Side-chain chemistry of a nanobody against a DUF3489 domain-containing protein

The site on this DUF3489 domain-containing protein posed a mixed chemical problem. Its helices presented aliphatic side chains alongside a lysine and a glutamine, while its strands offered polar side chains and backbone groups among prolines and a phenylalanine. A binder had to cover the greasy surface while finding partners for any polar groups it took out of water.

Target sequence: MPPRNPTQDELLALLDKLPCGGTAQELVTGLACSGTKLKQLLVPLIVAGEVFSEPIRHPATGKPTNVFKRKRND

Starting nanobody: DVQLQASGGGSVQAGGSLRLSCVASQNIRDDDPAGWYRQVPGSQRERVALIAFDISHEAGSVEGRFTISRDNAKNSIYLQMNNLKPEDSAVYYCRAQIYGDYWGQGTQVTVSS

The two are predicted to dock like this:
């Protein structure tokens, strides 16, 4: 399937629905985009402090992984 | 437990170069965000560079002079610092999120006129 070309606003809207965040693969799946497109949207948001990563143990594999979360003010 | 060992600091004349290294005790994955921060006494730590997914960003105050890079085969994060200025003098800390949020112990950079 050809990947979509989502916007940063679409990524932020997806993250708003994920209070525990999402892995890079989960965000790729949720946006139906390429991994490269996700990285292009995500890294500037991390730089700006709008998104942060949190390391977790992946519940399915037990291996360390990162989830990405939208910063909240409450 | 992950340990980060920072090295490469020292004293240089203005206009000089230094390369900082940070070696992690565990593998660094592509999606593990890593960065370099600096702190002068009396100020908060400021981020000077960040790398994730091999996409790098350097702060505006060091843009064009500092370059962050990563070598996952060596579990290492680097900061190439060129055209150093006295205002770059600080303790430099590496940071990496490798199954946790870890900081190096810092390496002093001193740039004299």
């Amino acid at each position: 399937m050809p990947p979509r070309n989502p916007t940063q606003d679409e990524l932020l809207a997806l993250l708003d629905k994920l209070p525990c965040g999402g892995t890079a693969q989960e965000l790729v799946t949720g946006l139906a985009c390429s991994g490269t497109k996700l990285k292009q949207l995500l890294v500037p948001l991390i730089v700006a402090g709008e998104v942060f990563s949190e390391p977790i143990r992946h519940p399915a594999t037990g291996k360390p992984t990162n989830v990405f979360k939208r910063k909240r003010n409450d | 437990d992950v340990q980060l060992q920072a090295s490469g600091g020292g004293s240089v004349q203005a206009g000089g170069s230094l390369r900082l290294s940070c070696v992690a005790s565990q593998n660094i994955r592509d999606d593990d965000p890593a960065g370099w921060y600096r702190q002068v006494p009396g100020s908060q730590r400021e981020r000077v560079a960040l790398i994730a997914f091999d996409i790098s960003h350097e702060a505006g105050s060091v843009e064009g002079r500092f370059t962050i890079s990563r070598d996952n085969a060596k579990n290492s994060i680097y900061l190439q610092m060129n055209n150093l200025k006295p205002e770059d003098s600080a303790v430099y800390y590496c940071r990496a999120q490798i199954y946790g949020d870890y900081w190096g112990q810092g390496t002093q950079v001193t740039v004299s006129s």

Every structure and outcome here came from computation, with none measured in an assay. Residues were numbered sequentially along each chain, not by an antibody scheme.

In the starting model, the nanobody's CDR2 faced mainly the helices through F53, I55 and H57, joined by framework residue R47. CDR1 and CDR3 met the strands, largely through hydrogen bonds. Each variant was built on, and compared with, the best design up to that point, called the template.

1. With L50D+F53T, predicted binding went down. Both positions lay in CDR2, where L50 had only grazed target I46 and V47, while the F53 ring had rested against target A24, K39 and F68. The variant could not be placed reliably on the target. Losing hydrophobic surface opposite a largely nonpolar patch was a plausible cause, but the two effects could not be separated. The starting design remained the template.

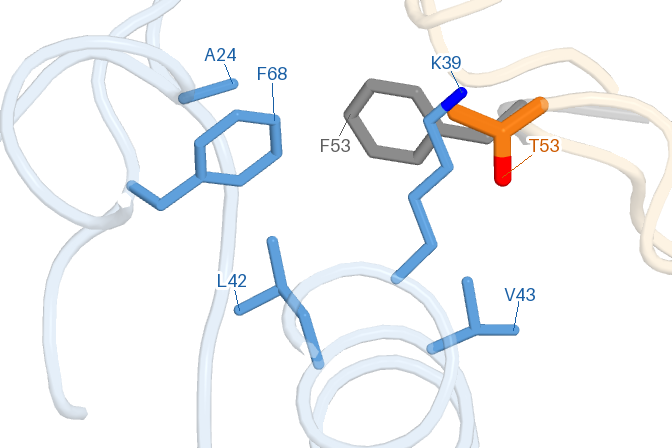
F53T laid onto the earlier design's pose, with the old side chain in gray, the new one in orange and target A24, K39, L42, V43 and F68 in blue. In every panel, a dashed line is a polar contact in that particular model; the text goes by what most predictions agree on, which may be fewer bonds.

2. Carrying Y99Q+D101N in CDR3, the binder was predicted to outperform the template. Y99 had hydrogen-bonded to target R57 and lain against both it and target P64, whereas Q99 kept only the P64 contact. D101 had brushed target P55, and N101 had no consistent partner. The contacts did not explain the gain, which could have come from either substitution. Both were carried forward.

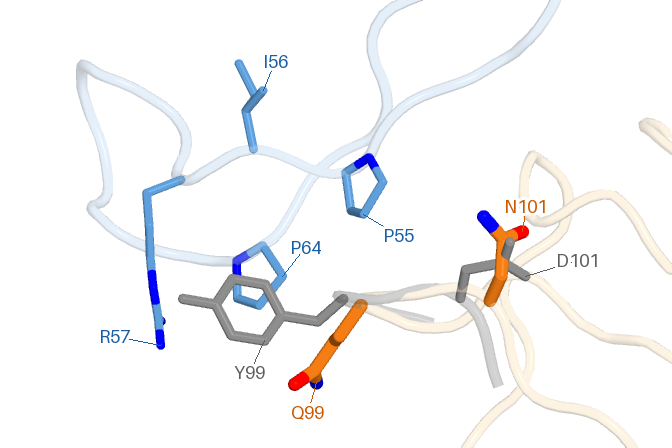
Y99Q+D101N beside target P55, I56, R57 and P64.

3. L50E against the template gave a large predicted advantage to the template. The leucine had sat at the edge of target V43, I46 and V47, and with glutamate no dependable binding mode emerged. Those aliphatic side chains could offer a carboxylate nothing in exchange for its water, which probably made charge costly even at so light a contact. L50 stayed.

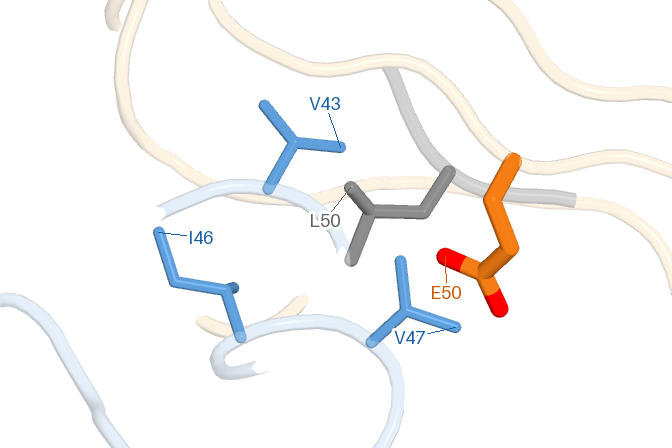
L50E opposite target V43, I46 and V47.

4. Grafting F53Y+Q99M onto the template loosened its modelled grip on the target. F53 had nestled among target A24, K39, L42 and F68, and Q99 had leaned on target P64. The variant's placement was uncertain. Tyrosine may have brought an unsatisfied hydroxyl into a nonpolar pocket, although the methionine could also have been responsible. Neither was kept.

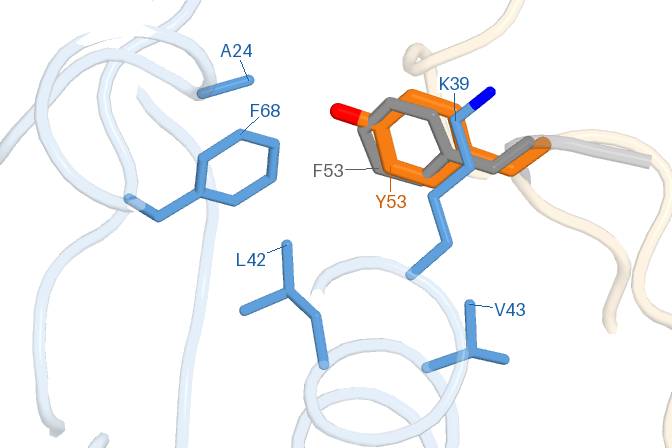
F53Y among target A24, K39, L42, V43 and F68.

5. A52V on the binder raised predicted binding over the template. This CDR2 alanine had scarcely reached target V43, whereas valine, with two more carbons, settled against it. Elsewhere, binder R47 lost its packing against target V47. The added nonpolar contact on the helix apparently outweighed that loss, and the variant became the template.

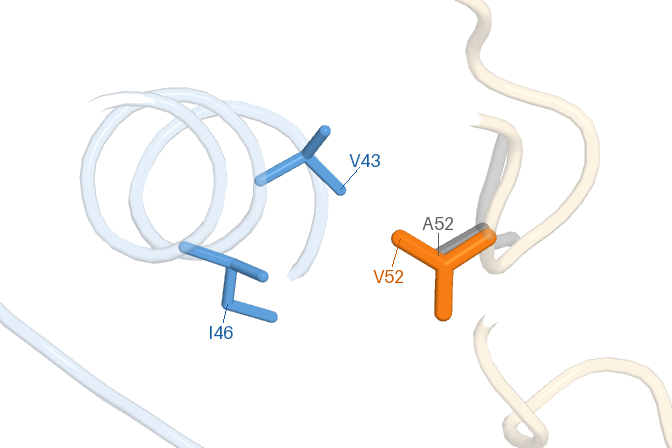
A52V next to target V43 and I46.

6. With F53Q, predicted binding fell steeply. In this template the phenyl ring had lain against target K39 and F68, and the glutamine variant gave no trustworthy complex. A flexible, polar amide was presumably a poor stand-in for a flat hydrocarbon face, which can cover both a lysine's methylenes and another ring. The substitution was dropped.

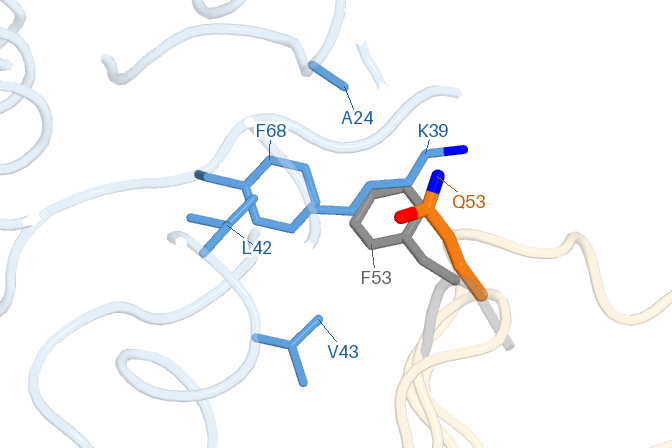
F53Q laid onto the earlier design's pose, with target A24, K39, L42, V43 and F68.

7. With I55L+H57Q in CDR2, the binder was predicted to underperform the template by a wide margin. I55 had covered target K39 and V43, and H57 had rested on target V47. No reliable contacts could be assigned to their replacements. Leucine moved a branch point and glutamine removed a ring, so either might have spoiled the fit along the helix. The template was unchanged.

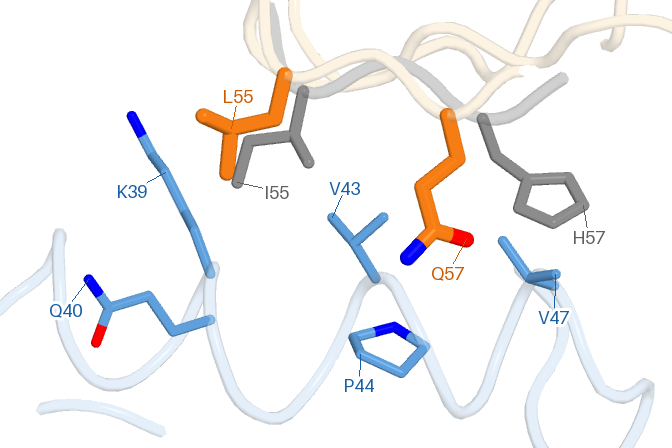
I55L+H57Q along target K39, Q40, V43, P44 and V47.

8. Between F53R and the template, the computed advantage lay heavily with the template. The ring that had met target K39 and F68 was gone, and the binder found no convincing position. Arginine would have brought a strongly hydrated positive charge into a mostly nonpolar pocket beside that lysine, a likely mismatch on both grounds. F53 was retained.

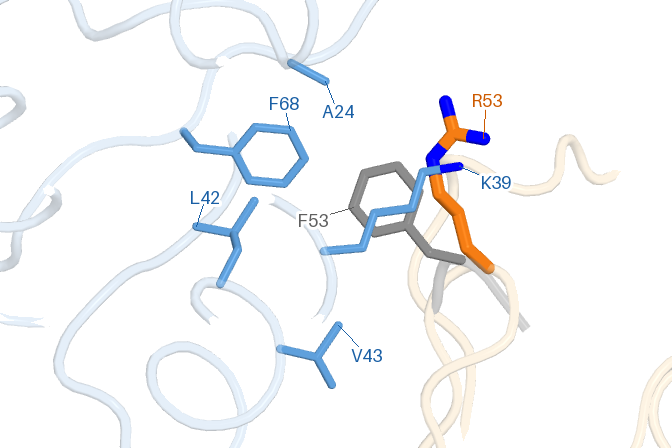
F53R laid onto the earlier design's pose, near target A24, K39, L42, V43 and F68.

9. Adding D30R+Q97K to the template left its predicted grip about the same. In CDR1, D30 had made only glancing contact with target K39, and R30 found no lasting partner. In CDR3, Q97 had hydrogen-bonded to both the backbone and the side chain of target S53, and K97 kept the backbone bond. The side-chain bond therefore seemed dispensable here, unless the two substitutions offset each other. Neither was carried forward.

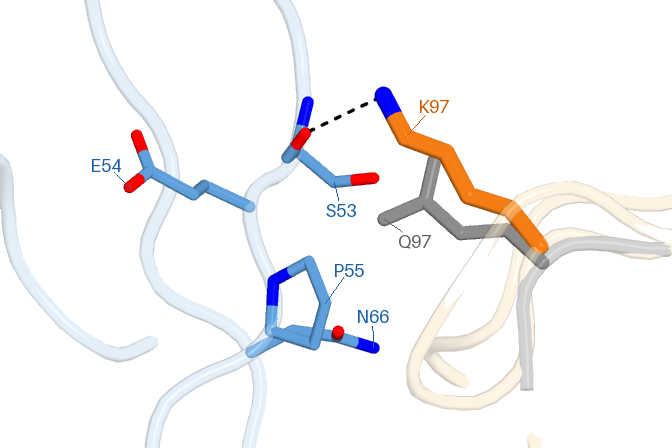
Q97K beside target S53, E54, P55 and N66.

10. F53W+H57M on the binder sent predicted binding far below that of the template. The contacts of F53 with target K39 and F68, and of H57 with target V47, gave way to a poorly defined complex. The indole may have been too bulky for the pocket, but the simultaneous loss of the histidine ring left that unproven. The pair was discarded.

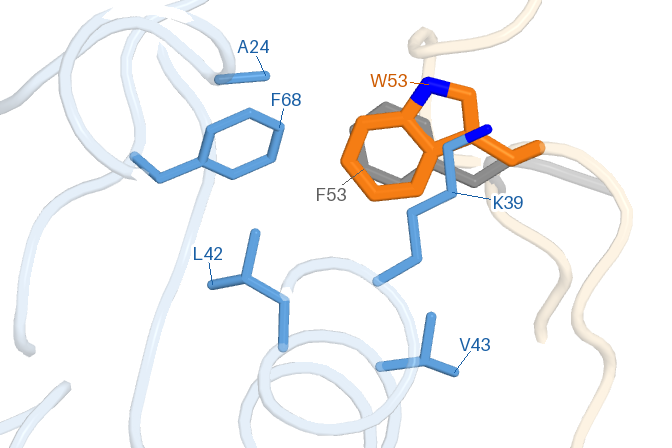
F53W among target A24, K39, L42, V43 and F68.

11. With F53V, expected binding dropped sharply. Where phenylalanine had engaged target K39 and F68, valine left the binder without a credible placement. Since valine was also nonpolar, hydrophobicity alone seemed insufficient, and the short, branched side chain probably could not span the pocket. The template kept F53.

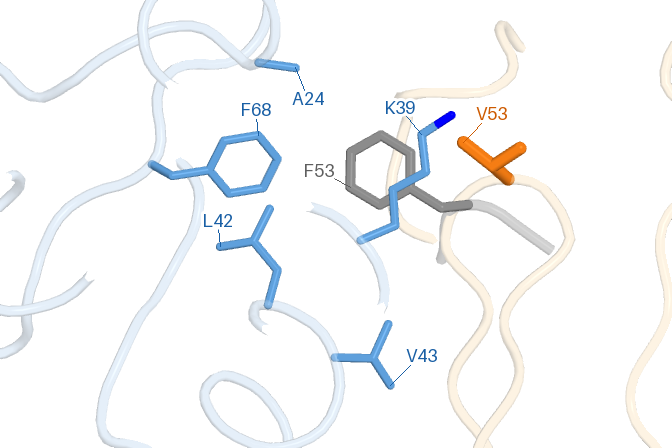
F53V facing target A24, K39, L42, V43 and F68.

12. Bearing P33I in CDR1, the binder outperformed the template in the prediction. Proline had only skimmed target S53, while isoleucine reached target I46 on the helix and packed against it. Pairing two aliphatic side chains was a reasonable source of the gain, though releasing proline's constraint on the loop may also have helped. I33 joined the template.

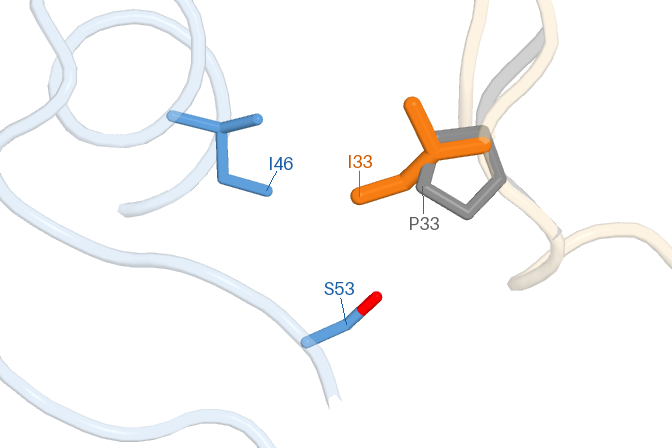
P33I near target I46 and S53.

13. Comparing D31N+H57Y with the template, the prediction strongly favored the template. D31, in CDR1, had lain against target N66 and hydrogen-bonded to it through both backbone and side chain, while H57 had covered target V47. The variant's binding mode was unresolved. Asparagine traded an acceptor for a donor and removed a charge, and tyrosine needed more room than histidine. Either could have done the damage, and neither was kept.

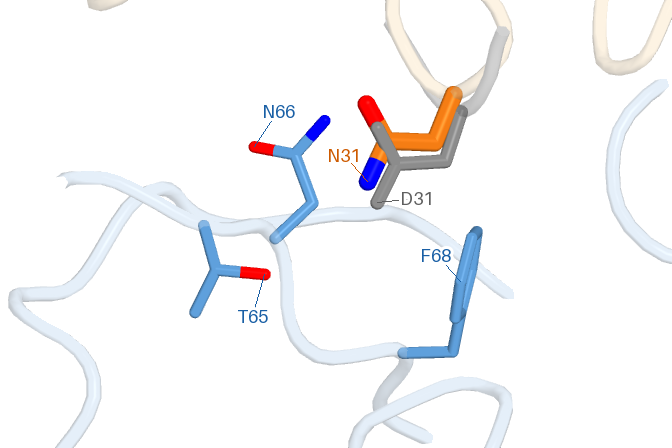
D31N beside target T65, N66 and F68.

14. Grafting R29A+D30E onto the template's CDR1 improved its modelled grip. Alanine gave up the hydrogen bond from R29 to the backbone of target P64. D30 had by now formed a salt bridge with target K39, and E30 preserved it. The longer glutamate may have reached the lysine more comfortably, or removing arginine may have eased repulsion from basic target residues, but the contacts did not settle the matter. Both substitutions were carried forward.

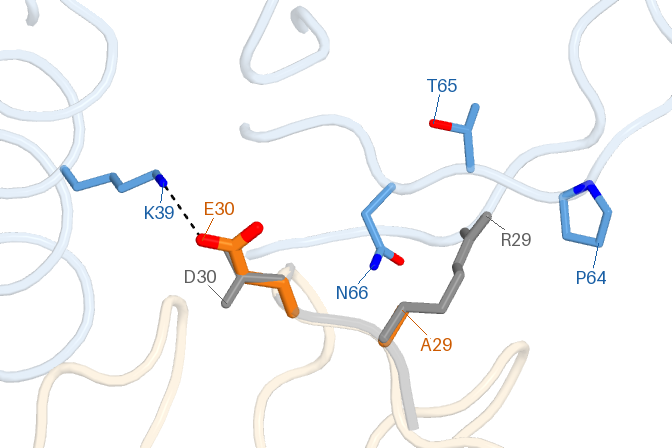
R29A+D30E with target K39, P64, T65 and N66.

15. I33A on the binder lowered predicted binding greatly relative to the template. In this template I33 touched target I46 and S53 only lightly, and alanine made no persistent contact at all. The penalty was larger than such light contacts would explain, so the isoleucine's bulk may also have supported the loop or excluded water. I33 stayed.

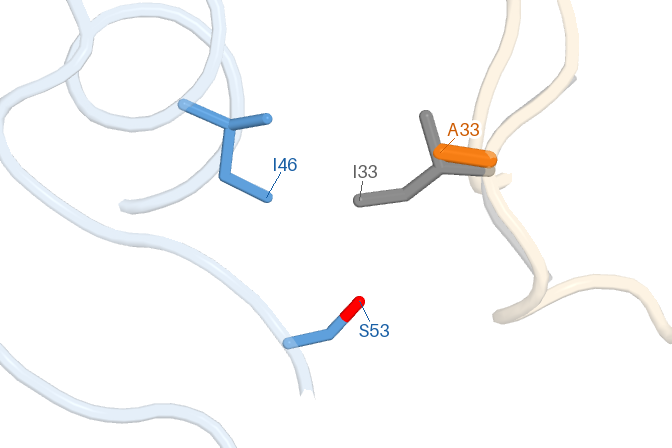
I33A near target I46 and S53.

16. With F53L, computed binding went down markedly. Phenylalanine had contacted target A24, K39, L42 and F68, whereas leucine kept only K39 of these and picked up target V43. Binder D31 gained a hydrogen bond to the backbone of target N66, which did not make up the difference. Leucine seemed to lie along the helix without filling the pocket, suggesting that the ring's shape and reach mattered. It was not adopted.

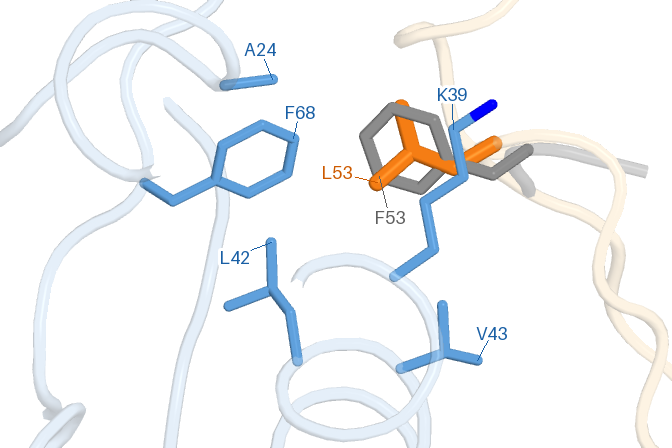
F53L among target A24, K39, L42, V43 and F68.

17. With I55M, the binder was predicted to perform much like the template. Methionine preserved the isoleucine's contacts with target K39 and V43 and extended to target Q40. The position evidently had room for a longer nonpolar chain, though the cost of ordering a more flexible one may have cancelled the extra contact. The template retained I55.

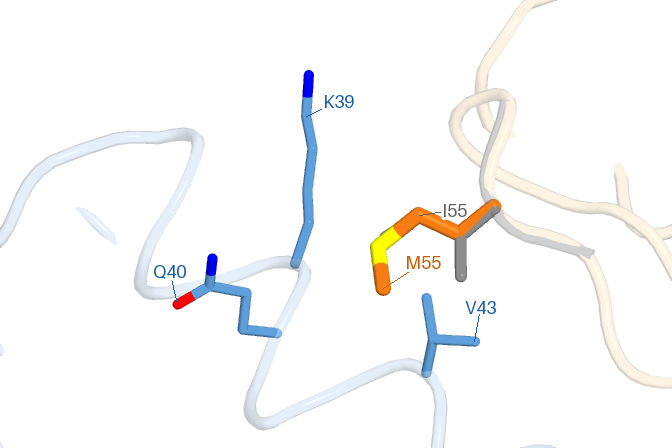
I55M against target K39, Q40 and V43.

18. D31R+F53W against the template left the template far ahead in predicted binding. D31 had been hydrogen-bonded to target N66, and F53 had been seated among target A24, K39, L42 and F68. The variant yielded no dependable arrangement. Reversing the charge at one site and enlarging the ring at the other could each have been disruptive, and their shares were unknown. Both were set aside.

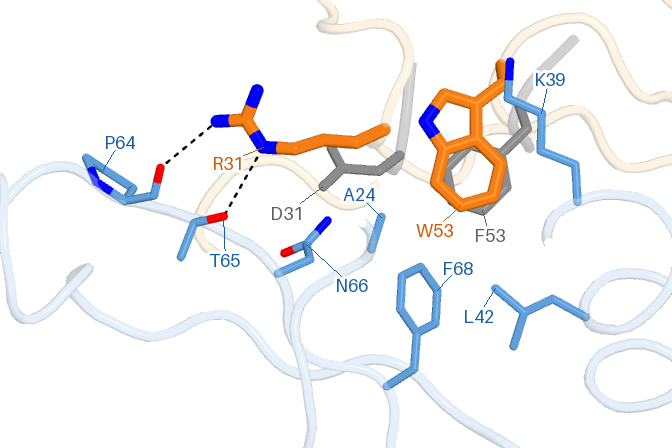
D31R+F53W with target A24, K39, L42, P64, T65, N66 and F68.

19. Introducing L50N into the template greatly loosened its expected grip. Leucine had been in marginal contact with target I46 and V47, and with asparagine the binder could not be positioned with confidence. Because a neutral amide fared badly, as glutamate had, charge alone was an unlikely explanation. More probably the leucine maintained a nonpolar border to the interface or helped hold CDR2 in shape. L50 was kept.

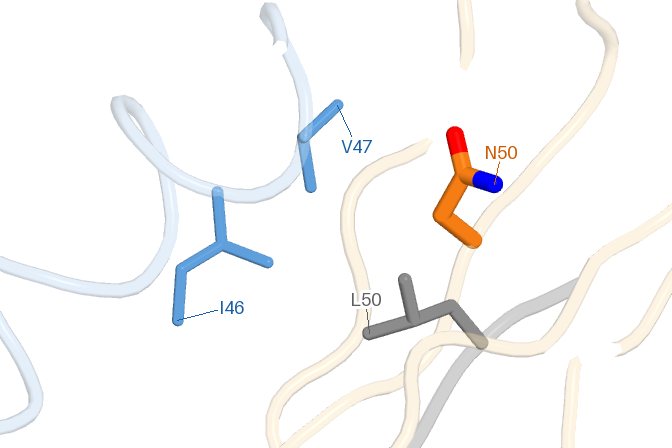
L50N opposite target I46 and V47.

The best design overall was variant 14, which had accumulated R29A+D30E+P33I+A52V+Y99Q+D101N. It was predicted to bind far better than the starting nanobody, and its interface was modelled with confidence.

Final nanobody: DVQLQASGGGSVQAGGSLRLSCVASQNIAEDDIAGWYRQVPGSQRERVALIVFDISHEAGSVEGRFTISRDNAKNSIYLQMNNLKPEDSAVYYCRAQIQGNYWGQGTQVTVSS

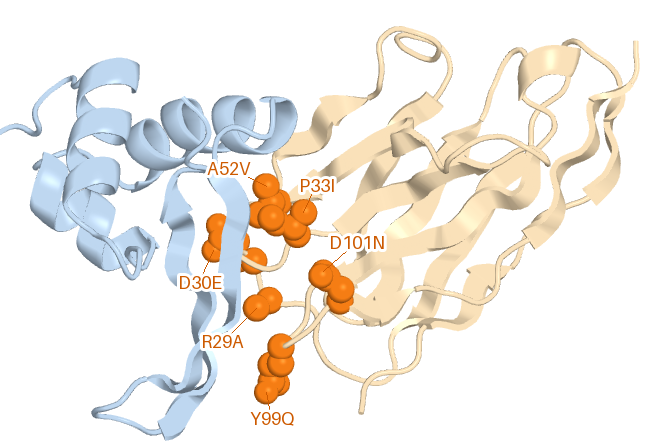
The whole final complex, with the target in pale blue, the binder in pale orange and the side chains that differ from the start as orange spheres.

Against the target's helices, the predictions favored a closely fitted nonpolar surface. Its center was binder F53, in the pocket formed by target A24, K39, L42 and F68. Valine at binder position 52 and either isoleucine or methionine at 55 covered target V43. Binder H57 and R47 both lay against target V47 in the final model, although H57 was only ever changed in pairs and R47 was never varied. Binder positions 33 and 50 did best with large aliphatic side chains, isoleucine and leucine respectively, despite making little direct contact.

Around that core, the favored design paired its polar groups with the target's. An acidic side chain at binder position 30 formed a salt bridge with target K39, binder D31 and D32 hydrogen-bonded to target N66, and binder Q97 bonded to target S53, while binder Q99 rested on target P64. The individual worth of these contacts was not isolated, and hydrogen bonds alone were a poor guide, since those from binder R29 and Y99 disappeared in variants that improved.

What the predictions most clearly counselled against was a polar or acidic residue at binder position 50, trimming position 33 to alanine, and replacing F53. Glutamine, arginine, valine and leucine were each very costly there on their own, and threonine, tyrosine and tryptophan appeared only in pairs that lost ground. Above all, the predictions favored a plain phenyl ring in that pocket, supported by aliphatic side chains along the helix.